# Substitutions in a nanobody designed against a Halobacteriovorax response regulatory domain

The target was a response regulatory domain-containing protein from unclassified Halobacteriovorax.

Target sequence: MKFSGKMVLVVDDDERFIRLMKLYLEELDLIVESCESLKETYEVLDTYSPDLVLLDLNMTNEFGGEFLVLRNENKKLKKIPVCICSANQDYMIAKTVIDLGVNDYIVKPVEKDLLLKKVSKILKRSEV

Starting nanobody (VHH), numbered sequentially along the chain: QVQLVESGGGLVQAGGSLRLSCAASGRSFIIYLSGWFRQAPGKEREFVAAIIVRVGSTYYADSVKGRFTISRDNAKNTVYLQMNSLKPEDTAVYYCAAYVRDLDTPSPRSRLYWGQGTQVTVSS

The two are predicted to dock like this:
Amino acid sequence: MKFSGKMVLVVDDDERFIRLMKLYLEELDLIVESCESLKETYEVLDTYSPDLVLLDLNMTNEFGGEFLVLRNENKKLKKIPVCICSANQDYMIAKTVIDLGVNDYIVKPVEKDLLLKKVSKILKRSEV
Amino acid sequence: QVQLVESGGGLVQAGGSLRLSCAASGRSFIIYLSGWFRQAPGKEREFVAAIIVRVGSTYYADSVKGRFTISRDNAKNTVYLQMNSLKPEDTAVYYCAAYVRDLDTPSPRSRLYWGQGTQVTVSS
Repeated sequence: MKFSGKMVLVVDDDERFIRLMKLYLEELDLIVESCESLKETYEVLDTYSPDLVLLDLNMTNEFGGEFLVLRNENKKLKKIPVCICSANQDYMIAKTVIDLGVNDYIVKPVEKDLLLKKVSKILKRSEV
Repeated sequence: QVQLVESGGGLVQAGGSLRLSCAASGRSFIIYLSGWFRQAPGKEREFVAAIIVRVGSTYYADSVKGRFTISRDNAKNTVYLQMNSLKPEDTAVYYCAAYVRDLDTPSPRSRLYWGQGTQVTVSS
């Protein structure tokens, strides 16, 4: 249940959502960092490797799915699990991006118990 | 407002080829992702192919890899699906989809647009 020392990177330009994710994921003893753009995300990933990326597809003037393309072409980044967090109206595109190698998808608004269950499942798999 | 119009469907014998087109029209918009989905009678709509516009990377369902090619003409805002070595199991209505930011709205968020579909029938 606890994942002390593991890190989740939240990529989303919604500051209230980021604060909510920090609150929820602290129950798993996770370190939560955030990025509000893909540019910032690439800079952070040059510095450290998170154990999970929570990725929003629909950021201001950006399509978050471009991260998945670059991730799949980069041997180091491809090892990092990705869970999509996106608004309900993007469901069909979420099914498409699952075929691009994401580990799971969560529809906003995010329910705490579902988030913790899905994040725990992903992090347990990386420990095997 | 943004509209997607498919063309190029029809009847073809197994082993043949078809090229689908999907033209995007509207006043002012940006397309981030274009793709093709298909739906056979009694089945759920399934992913076929996608292209991420800015980086040019392409992705395919396993069932069509090596036979189908997605491509794009950015000047015409048109995405194509070249379908070779067609099989009867490729018979379906093919839908164009695009993830588009409509610049004529106050919202900065993109959304998914769908075409009306075009029928592809592959006879044995």

All structures and binding outcomes described here were predicted by computation, and none was measured.

## Step 1: Arg54→Gln + Leu112→Phe

Binder Arg54, in CDR2, became a neutral glutamine, and Leu112, in CDR3, became a larger phenylalanine. Neither original residue had assignable contacts, because the starting design could not be placed reliably on the target. Predicted affinity fell relative to that design. The variant's placement was also uncertain, so the loss could not be traced to either substitution, and both were discarded.

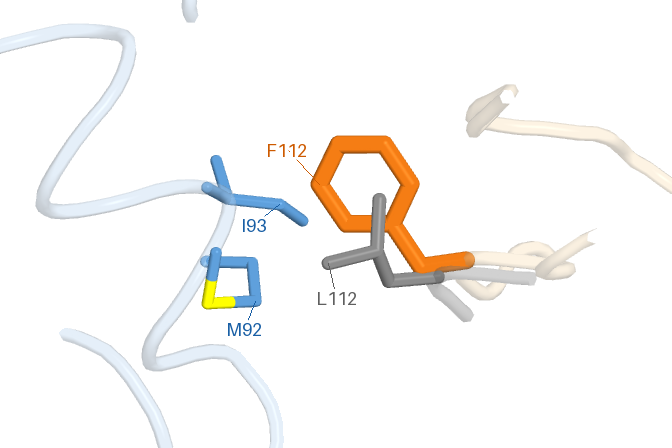
Leu112→Phe near target Met92 and Ile93, with the old side chain in gray, the new one in orange and target residues in blue. Only one of the repeated predictions is pictured each time, with dashes for its possible hydrogen bonds; some don't hold up in repeat predictions, and the text doesn't count them.

## Step 2: Arg54→Val

Binder Arg54, with no established partner, was replaced by a short, branched valine. The change weakened predicted complex formation and was not kept. No dependable pose emerged, although the result suggested that arginine's charge or reach was useful here.

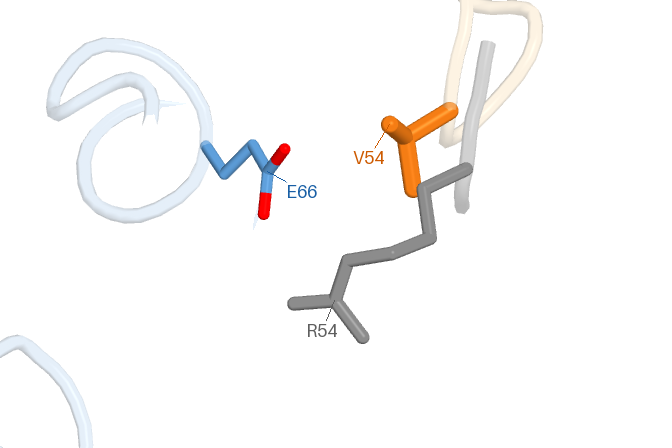
Arg54→Val shown with target Glu66.

## Step 3: Leu33→Arg

Binder Leu33, in CDR1, had no defined contacts and was exchanged for a positively charged arginine. Benchmarked against the starting design, the variant ranked lower for predicted binding and was dropped. A charge is costly to bury without a partner, but the model was too uncertain to show whether that applied.

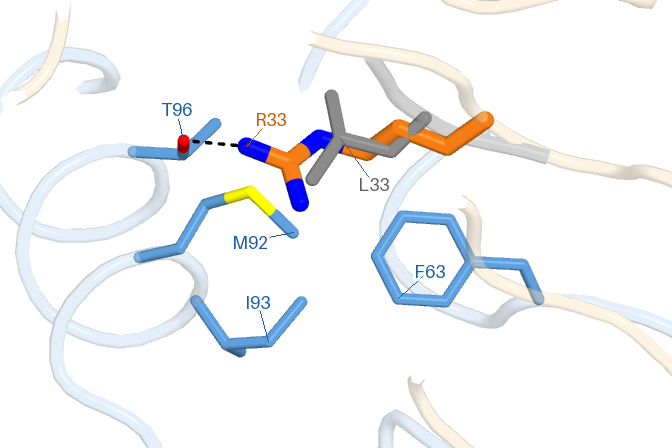
Leu33→Arg shown with target Phe63, Met92, Ile93 and Thr96.

## Step 4: Ser57→Glu + Arg101→Phe

These substitutions added a negative charge to the binder's CDR2 and replaced a positive one in CDR3 with an aromatic ring. What Ser57 and Arg101 had touched was unknown. The pair made the binder less sticky toward the target in the prediction and was not retained. The complex remained unresolved, leaving no structural explanation.

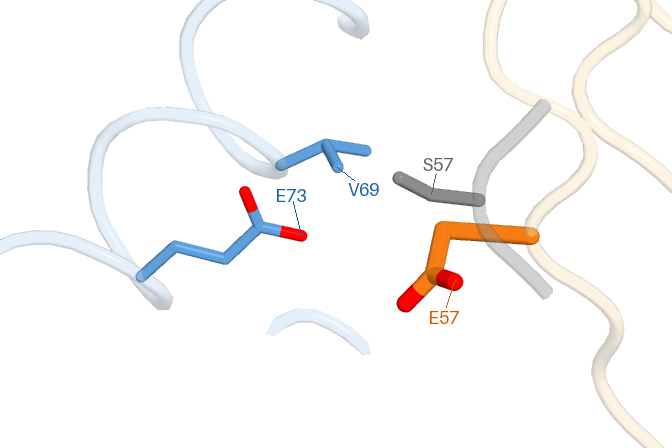
Ser57→Glu shown with target Val69 and Glu73.

## Step 5: Val53→Trp + Tyr99→Ile

Binder Val53, in CDR2, became a bulky tryptophan, while Tyr99, in CDR3, gave up its ring for isoleucine. Neither had known target contacts. The variant's computed affinity came out behind that of the starting design, which remained the best so far. Without a trustworthy pose, added bulk could not be distinguished from lost aromatic surface as a cause.

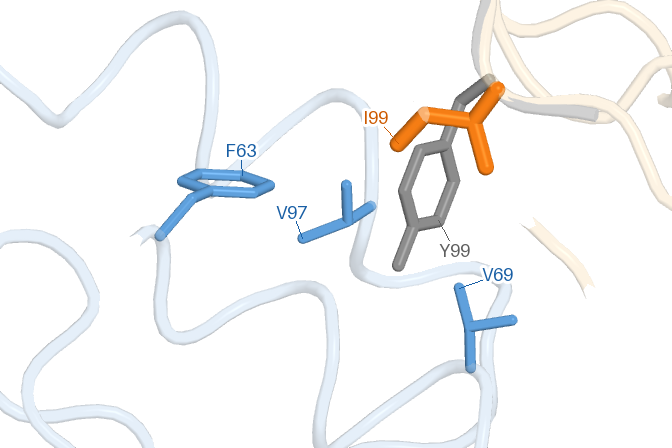
Tyr99→Ile shown with target Phe63, Val69 and Val97, with the old binder superimposed on the new pose.

## Step 6: Leu33→Ile

Binder Leu33, still without assigned partners, was changed to its isomer isoleucine. Predicted affinity declined, and leucine stayed. No contacts could be established for the variant. Because both residues are hydrophobic and of equal size, side-chain shape or backbone preference may have mattered.

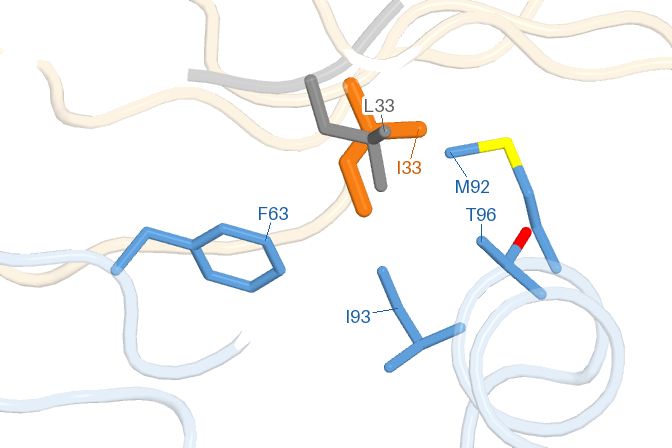
Leu33→Ile shown with target Phe63, Met92, Ile93 and Thr96.

## Step 7: Tyr32→Thr

Binder Tyr32, a CDR1 residue whose contacts were undetermined, became a smaller threonine. This made little difference to predicted complex formation, and the starting design was kept. Since neither version had a settled binding mode, the tie said little about what tyrosine could contribute to a well-formed interface.

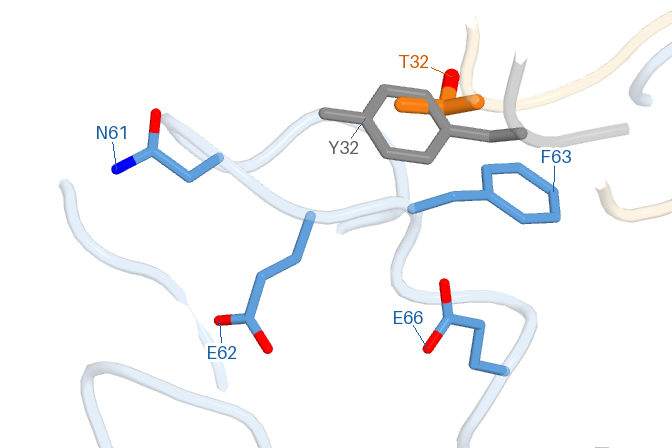
Tyr32→Thr shown with target Asn61, Glu62, Phe63 and Glu66.

## Step 8: Tyr32→Gln + Tyr99→Gly + Pro108→His + Arg109→Asp

This set removed aromatic rings from the binder's CDR1 and CDR3, and also replaced a rigid proline and reversed a charge in CDR3. None of the original residues had reliable contacts. The variant ranked below the starting design for predicted binding and was set aside. Its orientation on the target was uncertain, and no single cause could be identified.

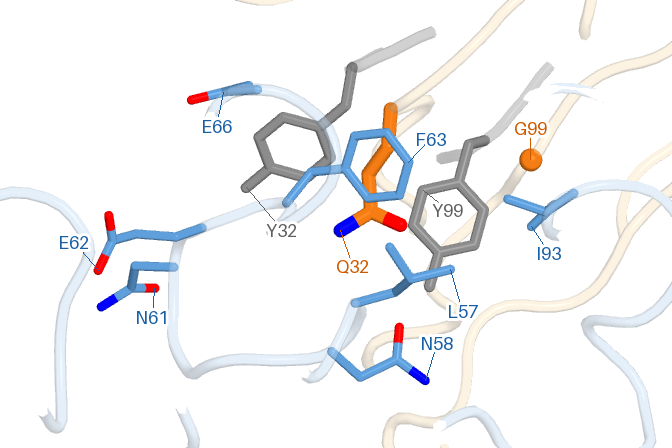
Tyr99→Gly and Tyr32→Gln shown with target residues including Asn58, Asn61, Phe63 and Ile93.

## Step 9: Leu33→Asp + Tyr59→His + Tyr99→Phe + Arg101→Lys

The binder received an acidic residue in CDR1, a smaller ring in CDR2 and two conservative substitutions in CDR3, all at positions with no assigned partners. Together they were predicted to make it less sticky toward the target, and the set was not carried forward. No credible pose was obtained, and one unfavorable substitution could have concealed a favorable one.

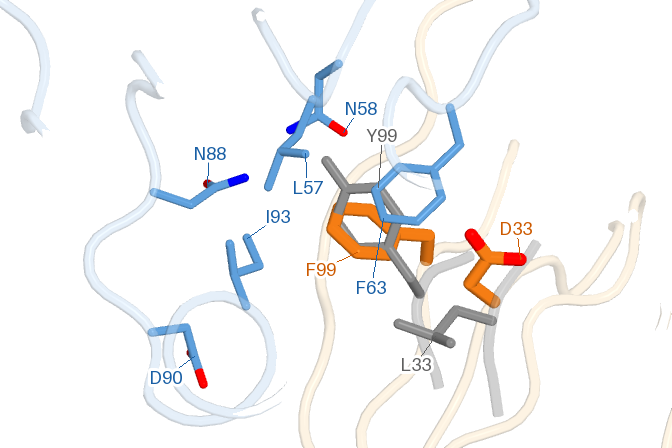
Tyr99→Phe and Leu33→Asp shown with target residues including Asn58, Phe63, Asp90 and Ile93.

## Step 10: Tyr99→Phe + Ser110→Gly

In the binder's CDR3, Tyr99 lost its hydroxyl and Ser110 lost its side chain. Neither had defined contacts beforehand. Predicted affinity came out far ahead of the starting design's, and this variant became the best design so far.

The complex could now be modelled with confidence. Binder Phe99 lay against target Asn58, Phe63 and Ile93, and the backbone of Gly110 formed a hydrogen bond with target Asn58. Phenylalanine probably suited this largely nonpolar patch, while glycine may have let CDR3 bend or approach more closely. The comparison did not separate their contributions, and Phe99 had not been enough alongside the other substitutions of step 9.

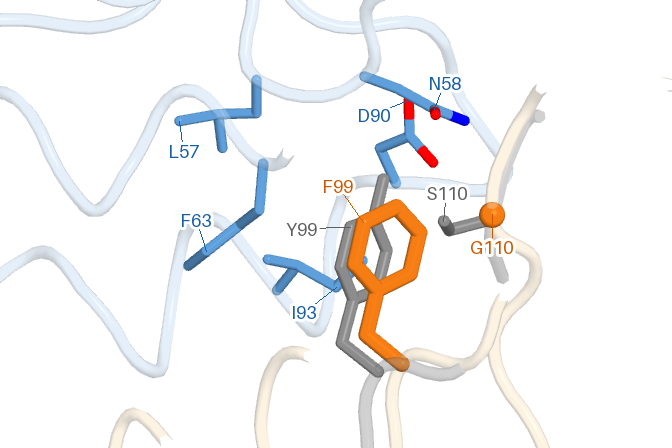
Tyr99→Phe and Ser110→Gly shown with target Leu57, Asn58, Phe63, Asp90 and Ile93.

## Step 11: Leu33→Phe + Val55→Leu + Tyr59→Val + Val100→Ile

Binder Leu33 had touched target Phe63 and Ile93. In CDR2, Val55 had rested on target Val69 and Tyr59 on target Leu100, while the binder's Val100, in CDR3, had made no persistent contact. With all four replaced, predicted affinity rose sharply over the best design so far, and the set was carried forward.

Phe33 kept leucine's partners and extended to target Thr96. Leu55 spread along a target helix, meeting Glu66 and Leu70 as well as Val69. Val59 still reached target Leu100, and Ile100 remained without a steady partner. Framework Arg45 also came against target Met92. Broader nonpolar coverage from positions 33 and 55 was a plausible source of the gain, although neither substitution was tested alone.

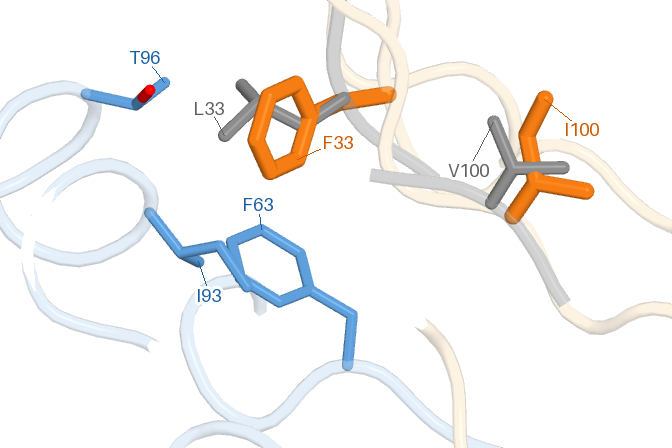
Leu33→Phe and Val100→Ile shown with target Phe63, Ile93 and Thr96.

## Step 12: Leu112→Thr

Binder Leu112, which had nestled against target Met92 and Ile93, became a smaller, polar threonine. The result was a large loss in predicted complex formation, and leucine was retained.

Thr112 still touched Ile93 and hydrogen-bonded to target Asp90 and the backbone of Gln89, but it no longer reached Met92. Elsewhere, binder Phe99 gained contact with Asp90, and Tyr32 lost its hydrogen bonds to the backbone of target Asn61 and Glu62. The new polar contacts apparently did not compensate, perhaps because they merely replaced bonds to water while hydrophobic surface was left uncovered.

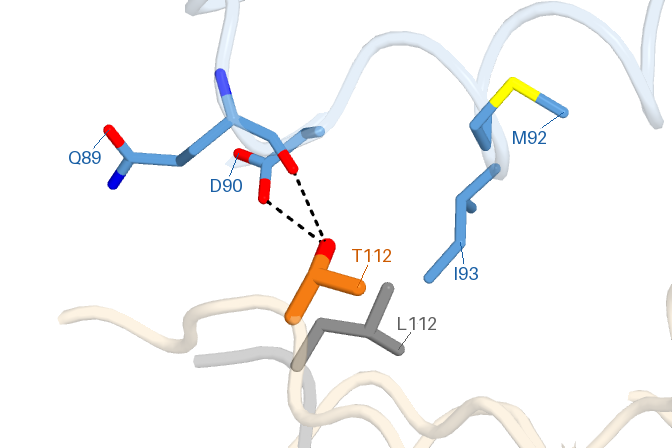
Leu112→Thr shown with target Gln89, Asp90, Met92 and Ile93.

## Step 13: Tyr32→Leu + Phe33→Ser + Leu55→Ile + Phe99→Leu

Binder Tyr32 had lain along target Asn61, Glu62 and Phe63, hydrogen-bonding to the backbone of the first two. Phe33 had covered target Phe63, Ile93 and Thr96; Leu55 had met Glu66, Val69 and Leu70; and Phe99 had contacted Asn58, Phe63 and Ile93. The variant ranked far below the best design so far for predicted binding and was rejected.

Leu32 touched only Asn61, Ser33 and Leu99 kept only Phe63, and Ile55 lost Val69. Binder Ile52 gained contact with target Glu66, but the backbone hydrogen bond between binder Pro108 and target Asn61 disappeared. Removing the aromatic rings probably hollowed out the packing around Phe63 and Ile93, though the loss could not be apportioned among the substitutions.

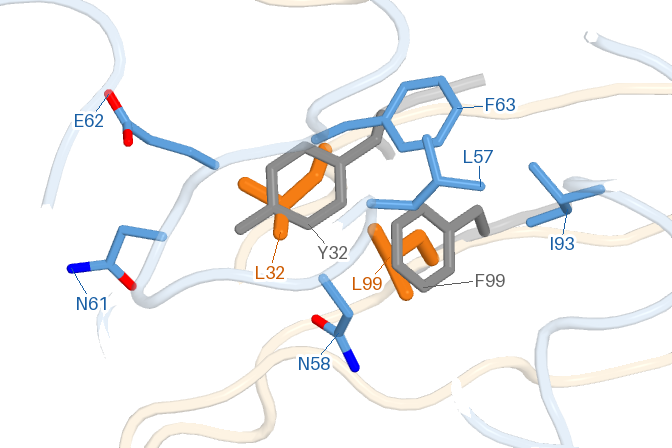
Tyr32→Leu and Phe99→Leu shown with target residues including Asn58, Asn61, Glu62, Phe63 and Ile93.

## Step 14: Phe99→Tyr

Binder Phe99, in contact with target Asn58, Phe63 and Ile93, was returned to tyrosine. The added hydroxyl rendered the binder far less sticky in the prediction than the best design so far, and phenylalanine stayed.

Tyr99 kept the same neighbors and even hydrogen-bonded to Asn58. However, binder Leu112 lost contact with target Met92, and Tyr32 lost its bond to the Glu62 backbone. The hydroxyl may have been costly to bury or may have displaced nearby packing. This isolated reversion supported a substantial role for Phe99 in the gain at step 10.

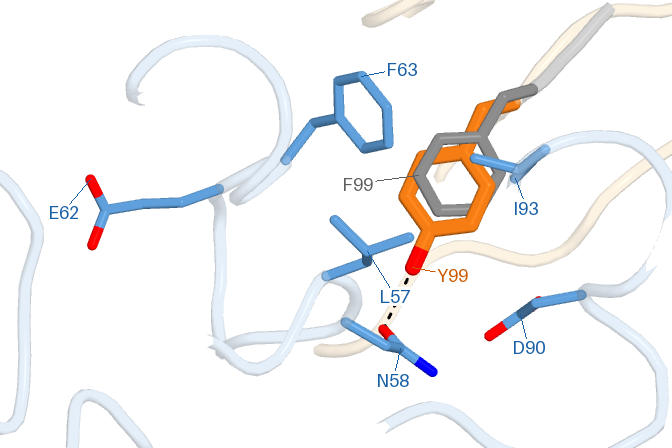
Phe99→Tyr shown with target residues including Asn58, Phe63, Asp90 and Ile93.

## Step 15: Arg101→Tyr

Binder Arg101, which had hydrogen-bonded to target Asn61, was replaced by tyrosine. Computed affinity came out far behind that of the best design so far, and arginine was kept.

Tyr101 only grazed Asn61. Binder Tyr32 also lost both its packing and its hydrogen bond with target Glu62, and Pro108 came away from target Thr60. Arginine's long, flexible side chain and polar tip probably helped seat the binder on this target loop in a way that a rigid ring could not.

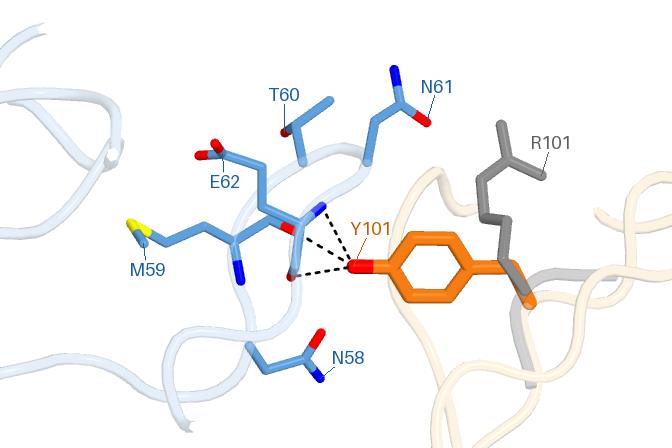
Arg101→Tyr shown with the target loop from Asn58 to Glu62.

## Step 16: Ala50→Val

Binder Ala50, in CDR2, had made only marginal contact with target Thr96 and was enlarged to valine. Predicted affinity rose relative to the best design so far, and the substitution was kept.

Val50 fitted against Thr96, as did framework Phe37, and binder Ile52 gained contact with target Glu66. Valine's extra methyl groups probably filled a small gap. Binder Ser57 lost contact with target Val69, and Tyr32 lost its bond to the Glu62 backbone. That bond was thus apparently dispensable, and its loss alone was unlikely to explain steps 12 to 15.

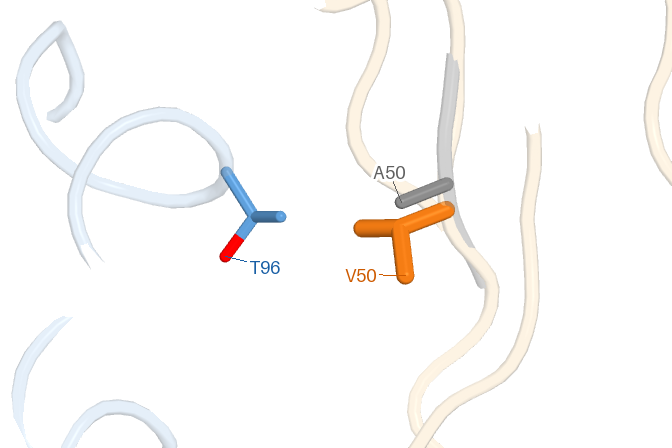
Ala50→Val shown with target Thr96.

## The best design overall

The step 16 variant ranked highest, with a confidently modelled interface and far stronger predicted binding than the starting design. It carried Leu33→Phe + Ala50→Val + Val55→Leu + Tyr59→Val + Tyr99→Phe + Val100→Ile + Ser110→Gly.

Final sequence: QVQLVESGGGLVQAGGSLRLSCAASGRSFIIYFSGWFRQAPGKEREFVAVIIVRLGSTVYADSVKGRFTISRDNAKNTVYLQMNSLKPEDTAVYYCAAFIRDLDTPSPRGRLYWGQGTQVTVSS

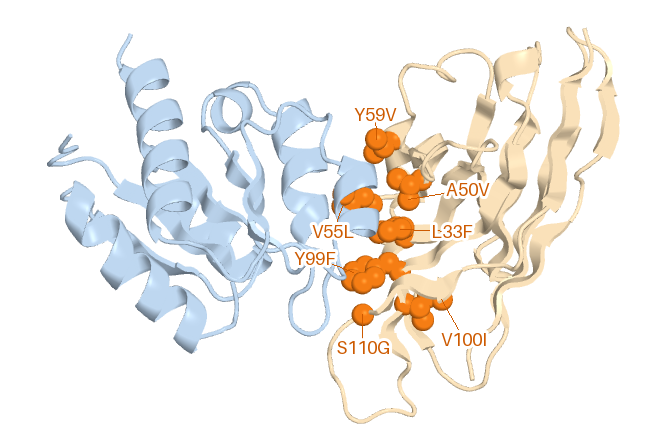
The whole final complex, with the target in pale blue, the binder in pale orange and side chains that differ from the start as orange spheres.

## What the predictions favor against this target

The predictions favored close nonpolar packing over target Phe63, Met92, Ile93 and Thr96. Single substitutions supported phenylalanine at binder position 99, leucine at 112 and valine at 50. Phe33 on the same patch and Leu55 on the helix bearing Val69 and Leu70 were favored as part of a group. Framework Phe37, Arg45, Phe47 and Trp114 extended the modelled interface over target Met92, Lys95 and Thr96.

Around that patch, the models favored polar groups matched to specific partners. Binder Arg101, Tyr32 and the Pro108 backbone hydrogen-bonded to target Asn61, while Arg109 and the Gly110 backbone engaged Asn58. Salt bridges joined binder Arg54 to target Glu66 and binder Arg109 to target Asp13. Of these residues, Arg101 had the most direct support.

The predictions disfavored a hydroxyl on the ring at position 99, a small polar residue at 112, tyrosine at 101 and the combined removal of the rings at 32, 33 and 99. New hydrogen bonds did not improve predicted binding when they came at the expense of hydrophobic fit.